# Meeting a basic, aromatic patch on a cupredoxin domain-containing protein

The target is a cupredoxin domain-containing protein from Hoeflea. Its binding site poses a mixed chemical problem. Arginine and lysine side chains crowd the middle, an acidic stretch lies to one side, and exposed aromatic and small nonpolar residues need greasy partners. A binder must answer all of these at once.

The partner is an antibody Fv with a heavy chain (HC) and a light chain (LC). Everything here about structure and binding effects is computed, not measured, so whether any design binds is unknown.

Target sequence: MSSITRRQFGGVLAAGCAGLLLGAREGRAATTHQIEIKSFHFKPERLVIKAGDTVEWVNHDIAPHTATADDKSWDTKTLRKNKSGSITFADAGTQTYYCKFHRKMVGEIIIE

Starting design: VH: QVQLQQPGAELVQPGTSVRLSCKASGYTFASNTMHWVKQRPGQGLEWIGEILPAIGRVNYNEKFKTKATLTVDKSSSTAYMQLSSLTSEDSAVYYCTREGPGDIGSDYWGQGTLVTVSA VL: DIQMTQSPASLSASVGETVTITCRASGNTVYGVAWYQQKQGKSPQLLVYNKNNLADGVPSRFSGSESGTQYSLKINSLQPEDFGSYYCQHLGRRTDTFGSGTKLELK

Predicted starting complex, target first:
Amino acid sequence: MSSITRRQFGGVLAAGCAGLLLGAREGRAATTHQIEIKSFHFKPERLVIKAGDTVEWVNHDIAPHTATADDKSWDTKTLRKNKSGSITFADAGTQTYYCKFHRKMVGEIIIE
Amino acid sequence: QVQLQQPGAELVQPGTSVRLSCKASGYTFASNTMHWVKQRPGQGLEWIGEILPAIGRVNYNEKFKTKATLTVDKSSSTAYMQLSSLTSEDSAVYYCTREGPGDIGSDYWGQGTLVTVSA
Amino acid sequence: DIQMTQSPASLSASVGETVTITCRASGNTVYGVAWYQQKQGKSPQLLVYNKNNLADGVPSRFSGSESGTQYSLKINSLQPEDFGSYYCQHLGRRTDTFGSGTKLELK
């Protein structure tokens, strides 16, 4: 796990050991989803997740890749072969993204 | 050292085809998109299209979609552009150029091939 | 497709002057604009990309900026080697587009 790039909204995976009310919590544990980068494609190209979930991209190509938001609000940075990067999505919405090395590699995250 | 080697000139007849070459060295050829650019004498730069050598994916400027065909030979690290049905409008310098990493644009350029379509 | 309107078409200036060349995009650019210098008889060379990043070996007297759909290349304190042609390029999702060019000549 090499990613330090994160959606900078306040989506924090809080340890549940504090007895303080986490009343804003949605009552479920966050999930990590994987997207494979292979043959110059994001697989799956379109992914549906829940707010608070994390997406991990894993690069299986020899070529370097990124997952970079179209509006530049987040970026895994360069992922060399067999490296991964993660982004946590705190807010509902649609995020379109691409690879900075290969502008025609595109993907979409739908956060519900 | 990244280098893109192109022949200096091609003299061709109208109505024929020509295949221009661009031999790459000094980087992993398959991993970077290769672009082709036209420049008529005294004119500006015109983007023709691109090819990603690893998978052969091409994108063309619509103006050149029926004029130009982009291919690669990965084993020789060579990109090719074929120009068909040549006319005097095709007389120009043609550059190959590499797309650089990280939203850079074209970071290395060949020296260009001057194509002259004889009258 | 995005069109790039580049101005001026030509510009005369003296060594030591500061000049600005502009490109206006016909719509929003996702991947940005790159700037190139082409000296007479030579291939183009990358100068500036992604707002104000300088390519390797490019002097700090070159800078780029953007505001909305307008992109600018500024050259502070012109040197003799700066005369030549300058082009902007839209880095597109499907296609790329060059501006028409600016010829910068010694006054």

Residues are numbered sequentially along each chain. Binder residues carry HC or LC; those without a prefix belong to the target.

At the outset, HC L52, A54 and I55 in CDR-H2 pack on F40, while HC E50 forms a salt bridge with K104. HC E99 and LC D96 both pair with R103, and LC R93 pairs with D70. Each candidate below changes the incumbent, the best design so far, which at first is the starting design.

## HC D103->Y

HC D103, in CDR-H3, hydrogen-bonds to Y98, packs on Y98 and K100, and shares a backbone-backbone hydrogen bond with K100. What happens when this small acid becomes a large, neutral aromatic?

Computed binding goes down, and the incumbent stays. HC Y103 still hydrogen-bonds to Y98 and packs on K72, Y98 and K100, but the backbone bond to K100 is gone. The likely cost is the lost negative charge in a lysine-rich spot, which extra packing does not repay.

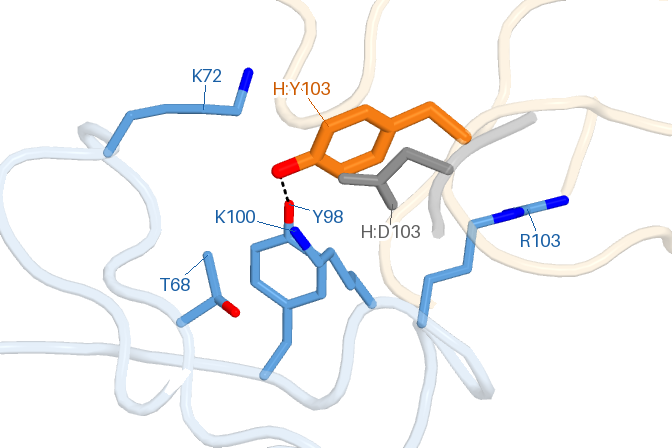
Close-up of HC D103->Y, with the old side chain gray, the new one orange, and target residues T68, K72, Y98, K100 and R103 blue. Throughout, dashed lines are the polar contacts of just the one model drawn; the text counts only contacts that most of the models share.

## LC D96->E

LC D96, in CDR-L3, forms a salt bridge with R103. Does the same charge on a longer side chain change anything?

The substitution is predicted to be neutral, so the incumbent stays. LC E96 reaches both R103 and K104, and HC E99 now packs on R103, yet the backbone of LC G92 loses its hydrogen bond to R103. These gains and losses may roughly cancel.

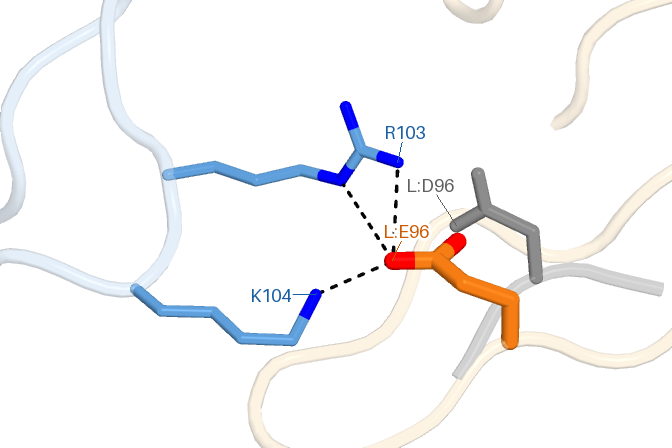
Close-up of LC D96->E with target residues R103 and K104.

## HC D103->E

Back at HC D103, with its contacts to Y98 and K100, the acid can also be lengthened. Does this position care about the extra reach?

The candidate scores level with the incumbent, which is kept. HC E103 reproduces every listed contact: the hydrogen bond to Y98, the packing on Y98 and K100, and the backbone pairing with K100. Keeping the negative charge probably matters more here than the exact length.

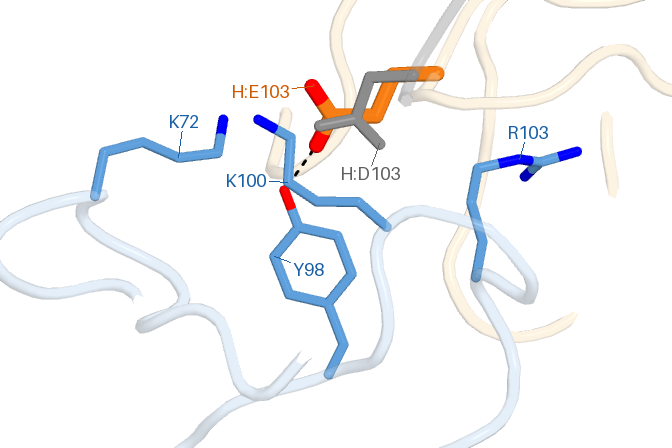
Close-up of HC D103->E with target residues K72, Y98, K100 and R103.

## LC Y31->F, L91->S and D96->L

Three light-chain residues around R103 change together. LC Y31, in CDR-L1, packs on Y98 and R103 and hydrogen-bonds to the backbone of R103; LC L91 packs on R103; LC D96 forms a salt bridge with it. Can R103 be held with less polar and less bulky partners?

Predicted affinity falls sharply, and the incumbent stays. The model places none of the three new side chains reliably, so contacts cannot explain the drop. Losing the acid opposite R103 is a plausible contributor, but the three effects are not separated.

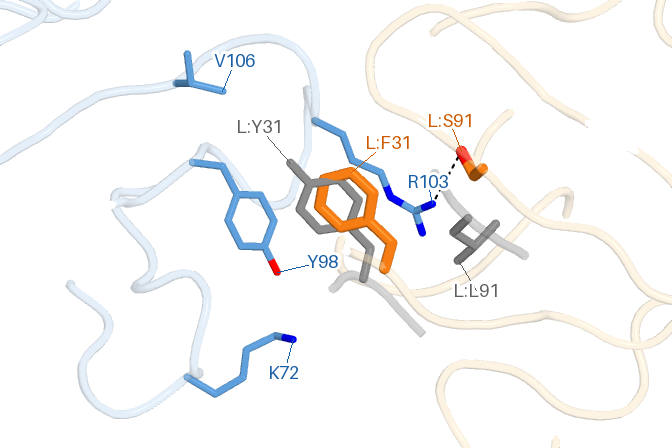
Close-up of LC Y31->F and L91->S with target residues K72, Y98, R103 and V106.

## HC E99->Q, LC G92->S and LC D96->N

HC E99 and LC D96 each form a salt bridge with R103, and the backbone of LC G92 hydrogen-bonds to it. Will neutral amides serve in place of the two acids, with a serine at LC 92?

The combination is computed to be strongly unfavorable, and the incumbent is retained. Again the new side chains have no dependable placement. Both acids facing R103 have lost their charge, which probably hurts, though the share of each substitution is unknown.

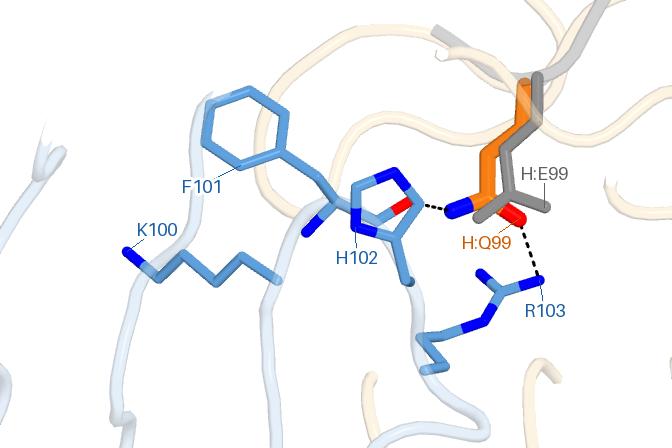
Close-up of HC E99->Q with target residues K100, F101, H102 and R103.

## HC G102->L, LC V30->T and LC D96->E

HC G102, in CDR-H3, makes only slight contact with K100 and F101. LC V30 packs on D70, and its backbone hydrogen-bonds to K72. LC D96 pairs with R103. What does this trio do together?

Computed binding goes up, and this candidate becomes the incumbent. HC L102 packs on K100 and F101 and pairs backbone to backbone with K100. LC T30 keeps its packing on D70 but loses the bond to K72, while LC E96 bridges R103 and K104. Added nonpolar surface against F101 may help, but HC G102->L is never tested alone, so the credit stays shared.

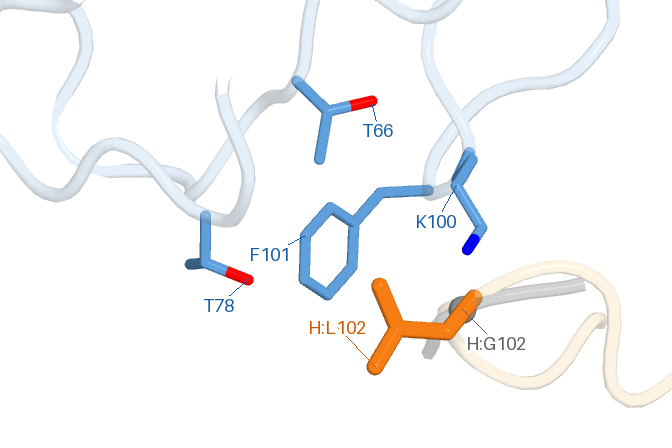
Close-up of HC G102->L with target residues T66, T78, K100 and F101.

## LC Y31->W

In the new incumbent, LC Y31 still packs on Y98 and R103 and hydrogen-bonds to the backbone of R103. Is a larger aromatic a better fit?

The substitution is predicted to be neutral and is not carried forward. LC W31 packs on D70, Y98 and R103 and hydrogen-bonds to D70, but gives up the bond to R103's backbone. One polar contact seems to be traded for another.

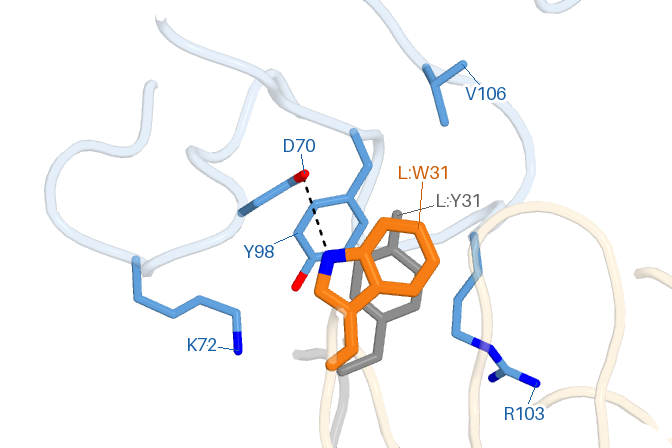
Close-up of LC Y31->W with target residues D70, K72, Y98, R103 and V106.

## LC T30->A

LC T30 packs on D70. How much does that contact contribute?

Trimming it to alanine leaves computed binding about where it was, and the incumbent stays. LC A30 makes only marginal contact with D70, which suggests that the threonine's packing there is worth little.

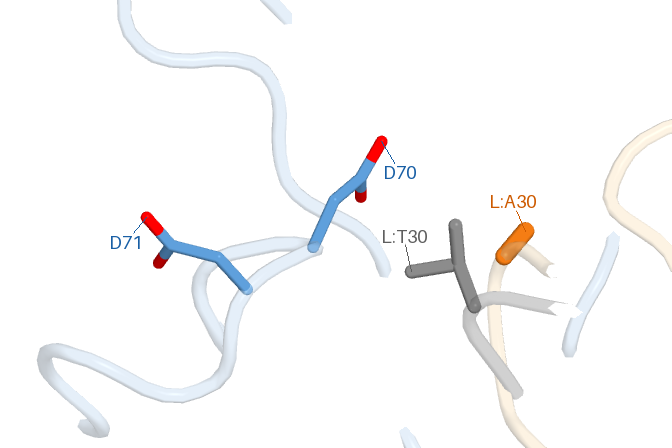
Close-up of LC T30->A with target residues D70 and D71.

## HC L102->F

HC L102 packs on K100 and F101 and pairs through its backbone with K100. Would an aromatic ring do more beside F101?

The candidate scores neither clearly above nor below the incumbent, which remains. HC F102 keeps all those contacts. LC R93 gains packing on T96 and hydrogen bonds to the backbones of Y97 and G107, whereas HC D103 loses its backbone bond and packing with K100. Either nonpolar side chain appears to suit this spot.

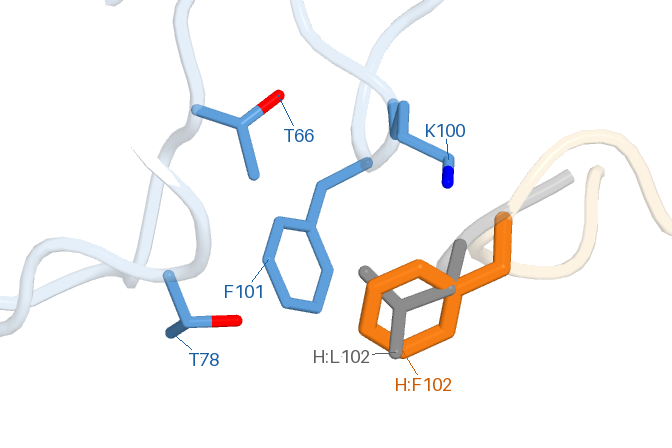
Close-up of HC L102->F with target residues T66, T78, K100 and F101.

## LC L91->R

LC L91 packs on R103. What if an arginine is set against that arginine?

Predicted affinity is essentially unchanged, and the incumbent stays. LC R91 packs on R103 despite the like charge. The backbone of LC G92 regains a hydrogen bond to R103, while HC E99 and LC Y31 lose their hydrogen bonds to R103's backbone. These mixed changes do not clearly explain the even result.

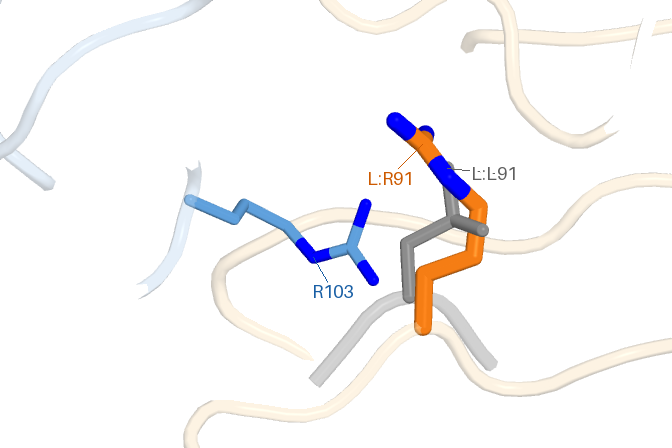
Close-up of LC L91->R with target residue R103.

## HC D103->G, LC T30->R and LC L91->F

HC D103 contacts Y98 and K100, LC T30 packs on D70, and LC L91 packs on R103. Can a charge near D70 and a ring near R103 accompany the removal of the HC 103 side chain?

The combination is predicted to be highly deleterious, and the incumbent stays. LC R30 does form a salt bridge with D70, and LC F91 does pack on R103. HC G103, however, keeps only the backbone bond to K100, and HC L102 loses its contacts with K100. The missing acid is a likely factor, though the bundle does not isolate it.

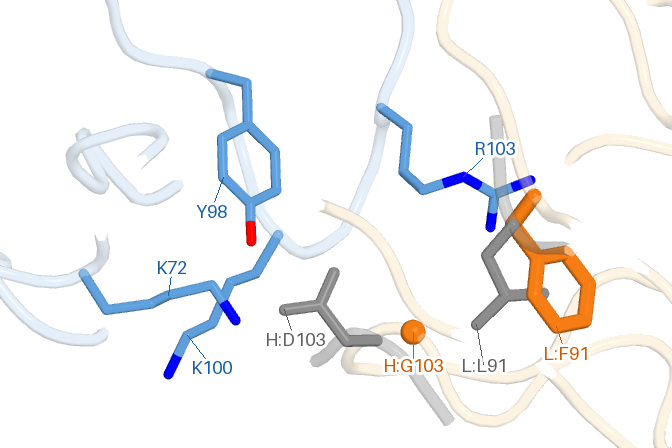
Close-up of HC D103->G and LC L91->F with target residues K72, Y98, K100 and R103.

## HC D103->T

HC D103 again offers its acid to Y98 and K100. Can a small, neutral, polar residue stand in?

Computed binding goes down, and the incumbent is kept. HC T103 has no steady contact with the target. Polarity without negative charge appears insufficient here.

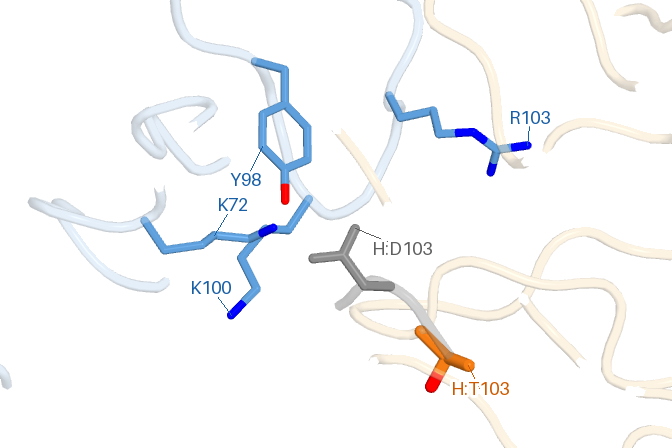
Close-up of HC D103->T with target residues K72, Y98, K100 and R103.

## HC S31->F

HC S31, in CDR-H1, has a backbone hydrogen bond to H102 and sits close to nonpolar I62 and A63. What does a large aromatic side chain do there?

The substitution is computed to be favorable, and the candidate becomes the incumbent. HC F31 packs on I62 and A63 while its backbone keeps the bond to H102. This is a single change, so the gain belongs to it, probably through added nonpolar contact.

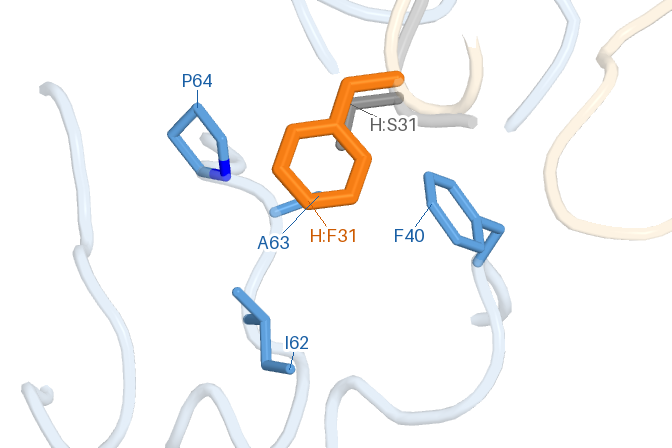
Close-up of HC S31->F with target residues F40, I62, A63 and P64.

## LC R93->K

LC R93 forms a salt bridge with D70 and packs on V106. Is arginine needed, or just a positive charge?

Lysine is predicted to be neutral, and the incumbent stays. LC K93 keeps both contacts, so positive charge is likely the main requirement.

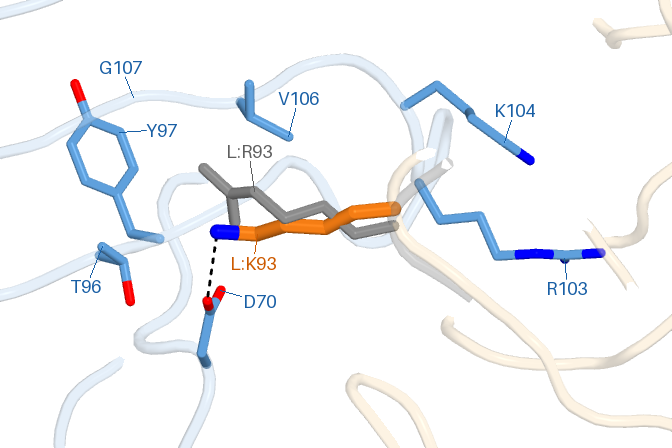
Close-up of LC R93->K with target residues D70, T96, Y97, R103, K104, V106 and G107.

## LC T95->D

LC T95 lies at the edge of K104, with only slight contact. Does an acid find the lysine?

Computed binding holds steady, and the incumbent remains. LC D95 makes no lasting contact with the target, so its charge probably has little to act on.

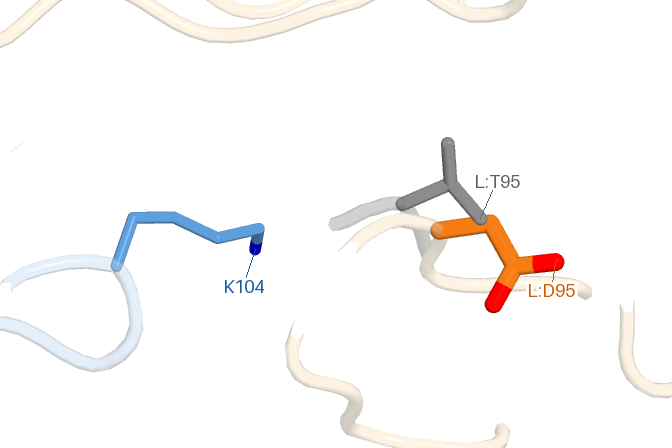
Close-up of LC T95->D with target residue K104.

## HC F31->L, L52->V and A54->M

HC F31 packs on I62 and A63, HC L52 on F40 and H102, and HC A54 on F40. Can the greasy surface be redistributed among these three?

The candidate scores below the incumbent, which stays. HC L31 loses I62, HC V52 loses H102, and HC M54 still packs on F40. Smaller side chains at 31 and 52 may cover less of the target, but the effects are not separated.

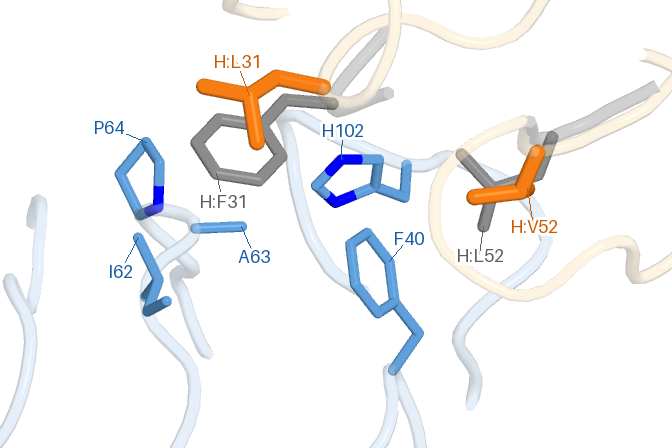
Close-up of HC F31->L and L52->V with target residues F40, I62, A63, P64 and H102.

## LC Y31->R

LC Y31 packs on Y98 and R103 and hydrogen-bonds to R103's backbone, with D70 nearby. What does a positive charge do here?

Predicted affinity rises, and this candidate becomes the incumbent. LC R31 forms a salt bridge with D70, packs on D70 and Y98, and keeps the bond to R103's backbone; its own backbone hydrogen-bonds to K72. The new charge pairing with D70 is the likely reason.

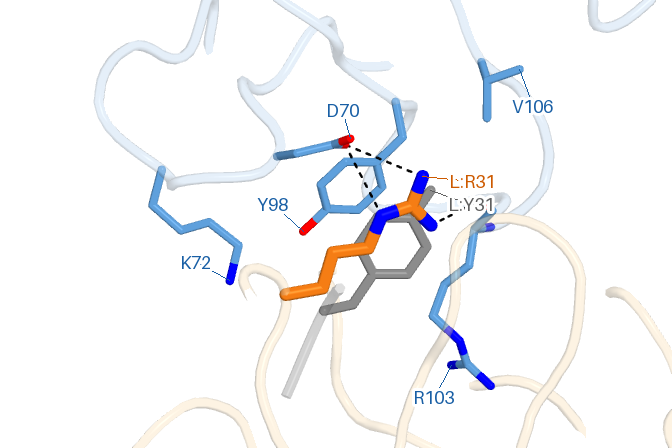
Close-up of LC Y31->R with target residues D70, K72, Y98, R103 and V106.

## HC A54->R, P101->Y and G105->V

HC A54 packs on F40, HC P101 packs on F101, and HC G105 makes slight contact with R103. Is there room for more bulk at all three?

The trio is predicted to be deleterious, so the incumbent stands. All three new residues touch the target, and HC V105 adds a backbone hydrogen bond to R103. Yet HC F31 loses F40, HC L52 loses H102, and LC R93 loses its bond to Y97's backbone. The added bulk may disturb these neighbors, though no single substitution can be blamed.

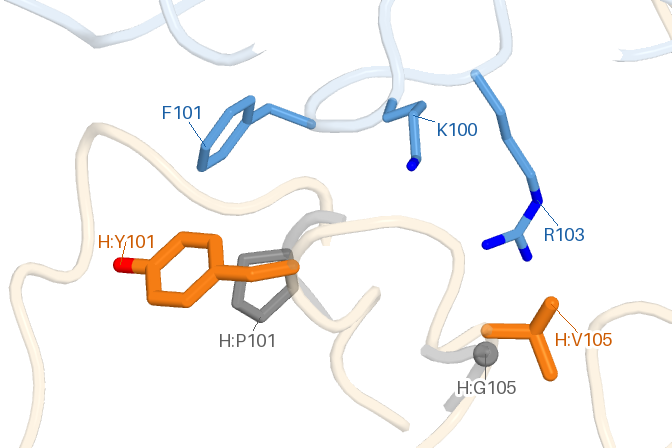
Close-up of HC P101->Y and G105->V with target residues K100, F101 and R103.

## The design that stands at the end

The overall best is the incumbent carrying HC S31->F and G102->L with LC V30->T, Y31->R and D96->E. It is predicted to bind far better than the starting design.

Final design: VH: QVQLQQPGAELVQPGTSVRLSCKASGYTFAFNTMHWVKQRPGQGLEWIGEILPAIGRVNYNEKFKTKATLTVDKSSSTAYMQLSSLTSEDSAVYYCTREGPLDIGSDYWGQGTLVTVSA VL: DIQMTQSPASLSASVGETVTITCRASGNTTRGVAWYQQKQGKSPQLLVYNKNNLADGVPSRFSGSESGTQYSLKINSLQPEDFGSYYCQHLGRRTETFGSGTKLELK

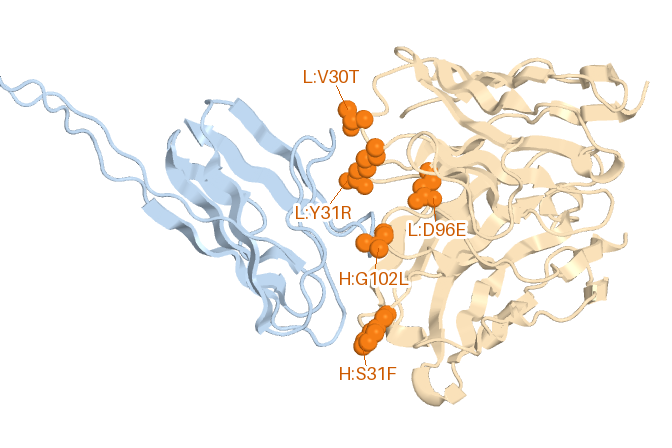
The whole final complex, target pale blue and binder pale orange, with side chains that differ from the start as orange spheres.

## What this target wants from a binder

The predictions favor matching each part of the site with its chemical opposite or its nonpolar like. At HC 103, keep an acid: aspartate and glutamate score alike, while tyrosine and threonine score lower. Around R103 and K104, acids at HC 99 and LC 96 look valuable. Either length serves at LC 96, but the evidence against neutral replacements comes only from combined substitutions.

Near D70, positive charge is favored at LC 31, where arginine beats tyrosine and tryptophan does not. At LC 93, arginine and lysine are equivalent. LC 30 tolerates trimming.

For the nonpolar surface, phenylalanine at HC 31 is favored beside I62 and A63. Leucine or phenylalanine suits HC 102 near F101, although the gain over glycine arrived in a bundle. HC L52 and A54 are best left alone until their substitutions are tested singly.

Avoid neutralizing the acids that face the basic patch, and be wary of adding bulk at several heavy-chain positions at once. A new contact is no guarantee of a better prediction.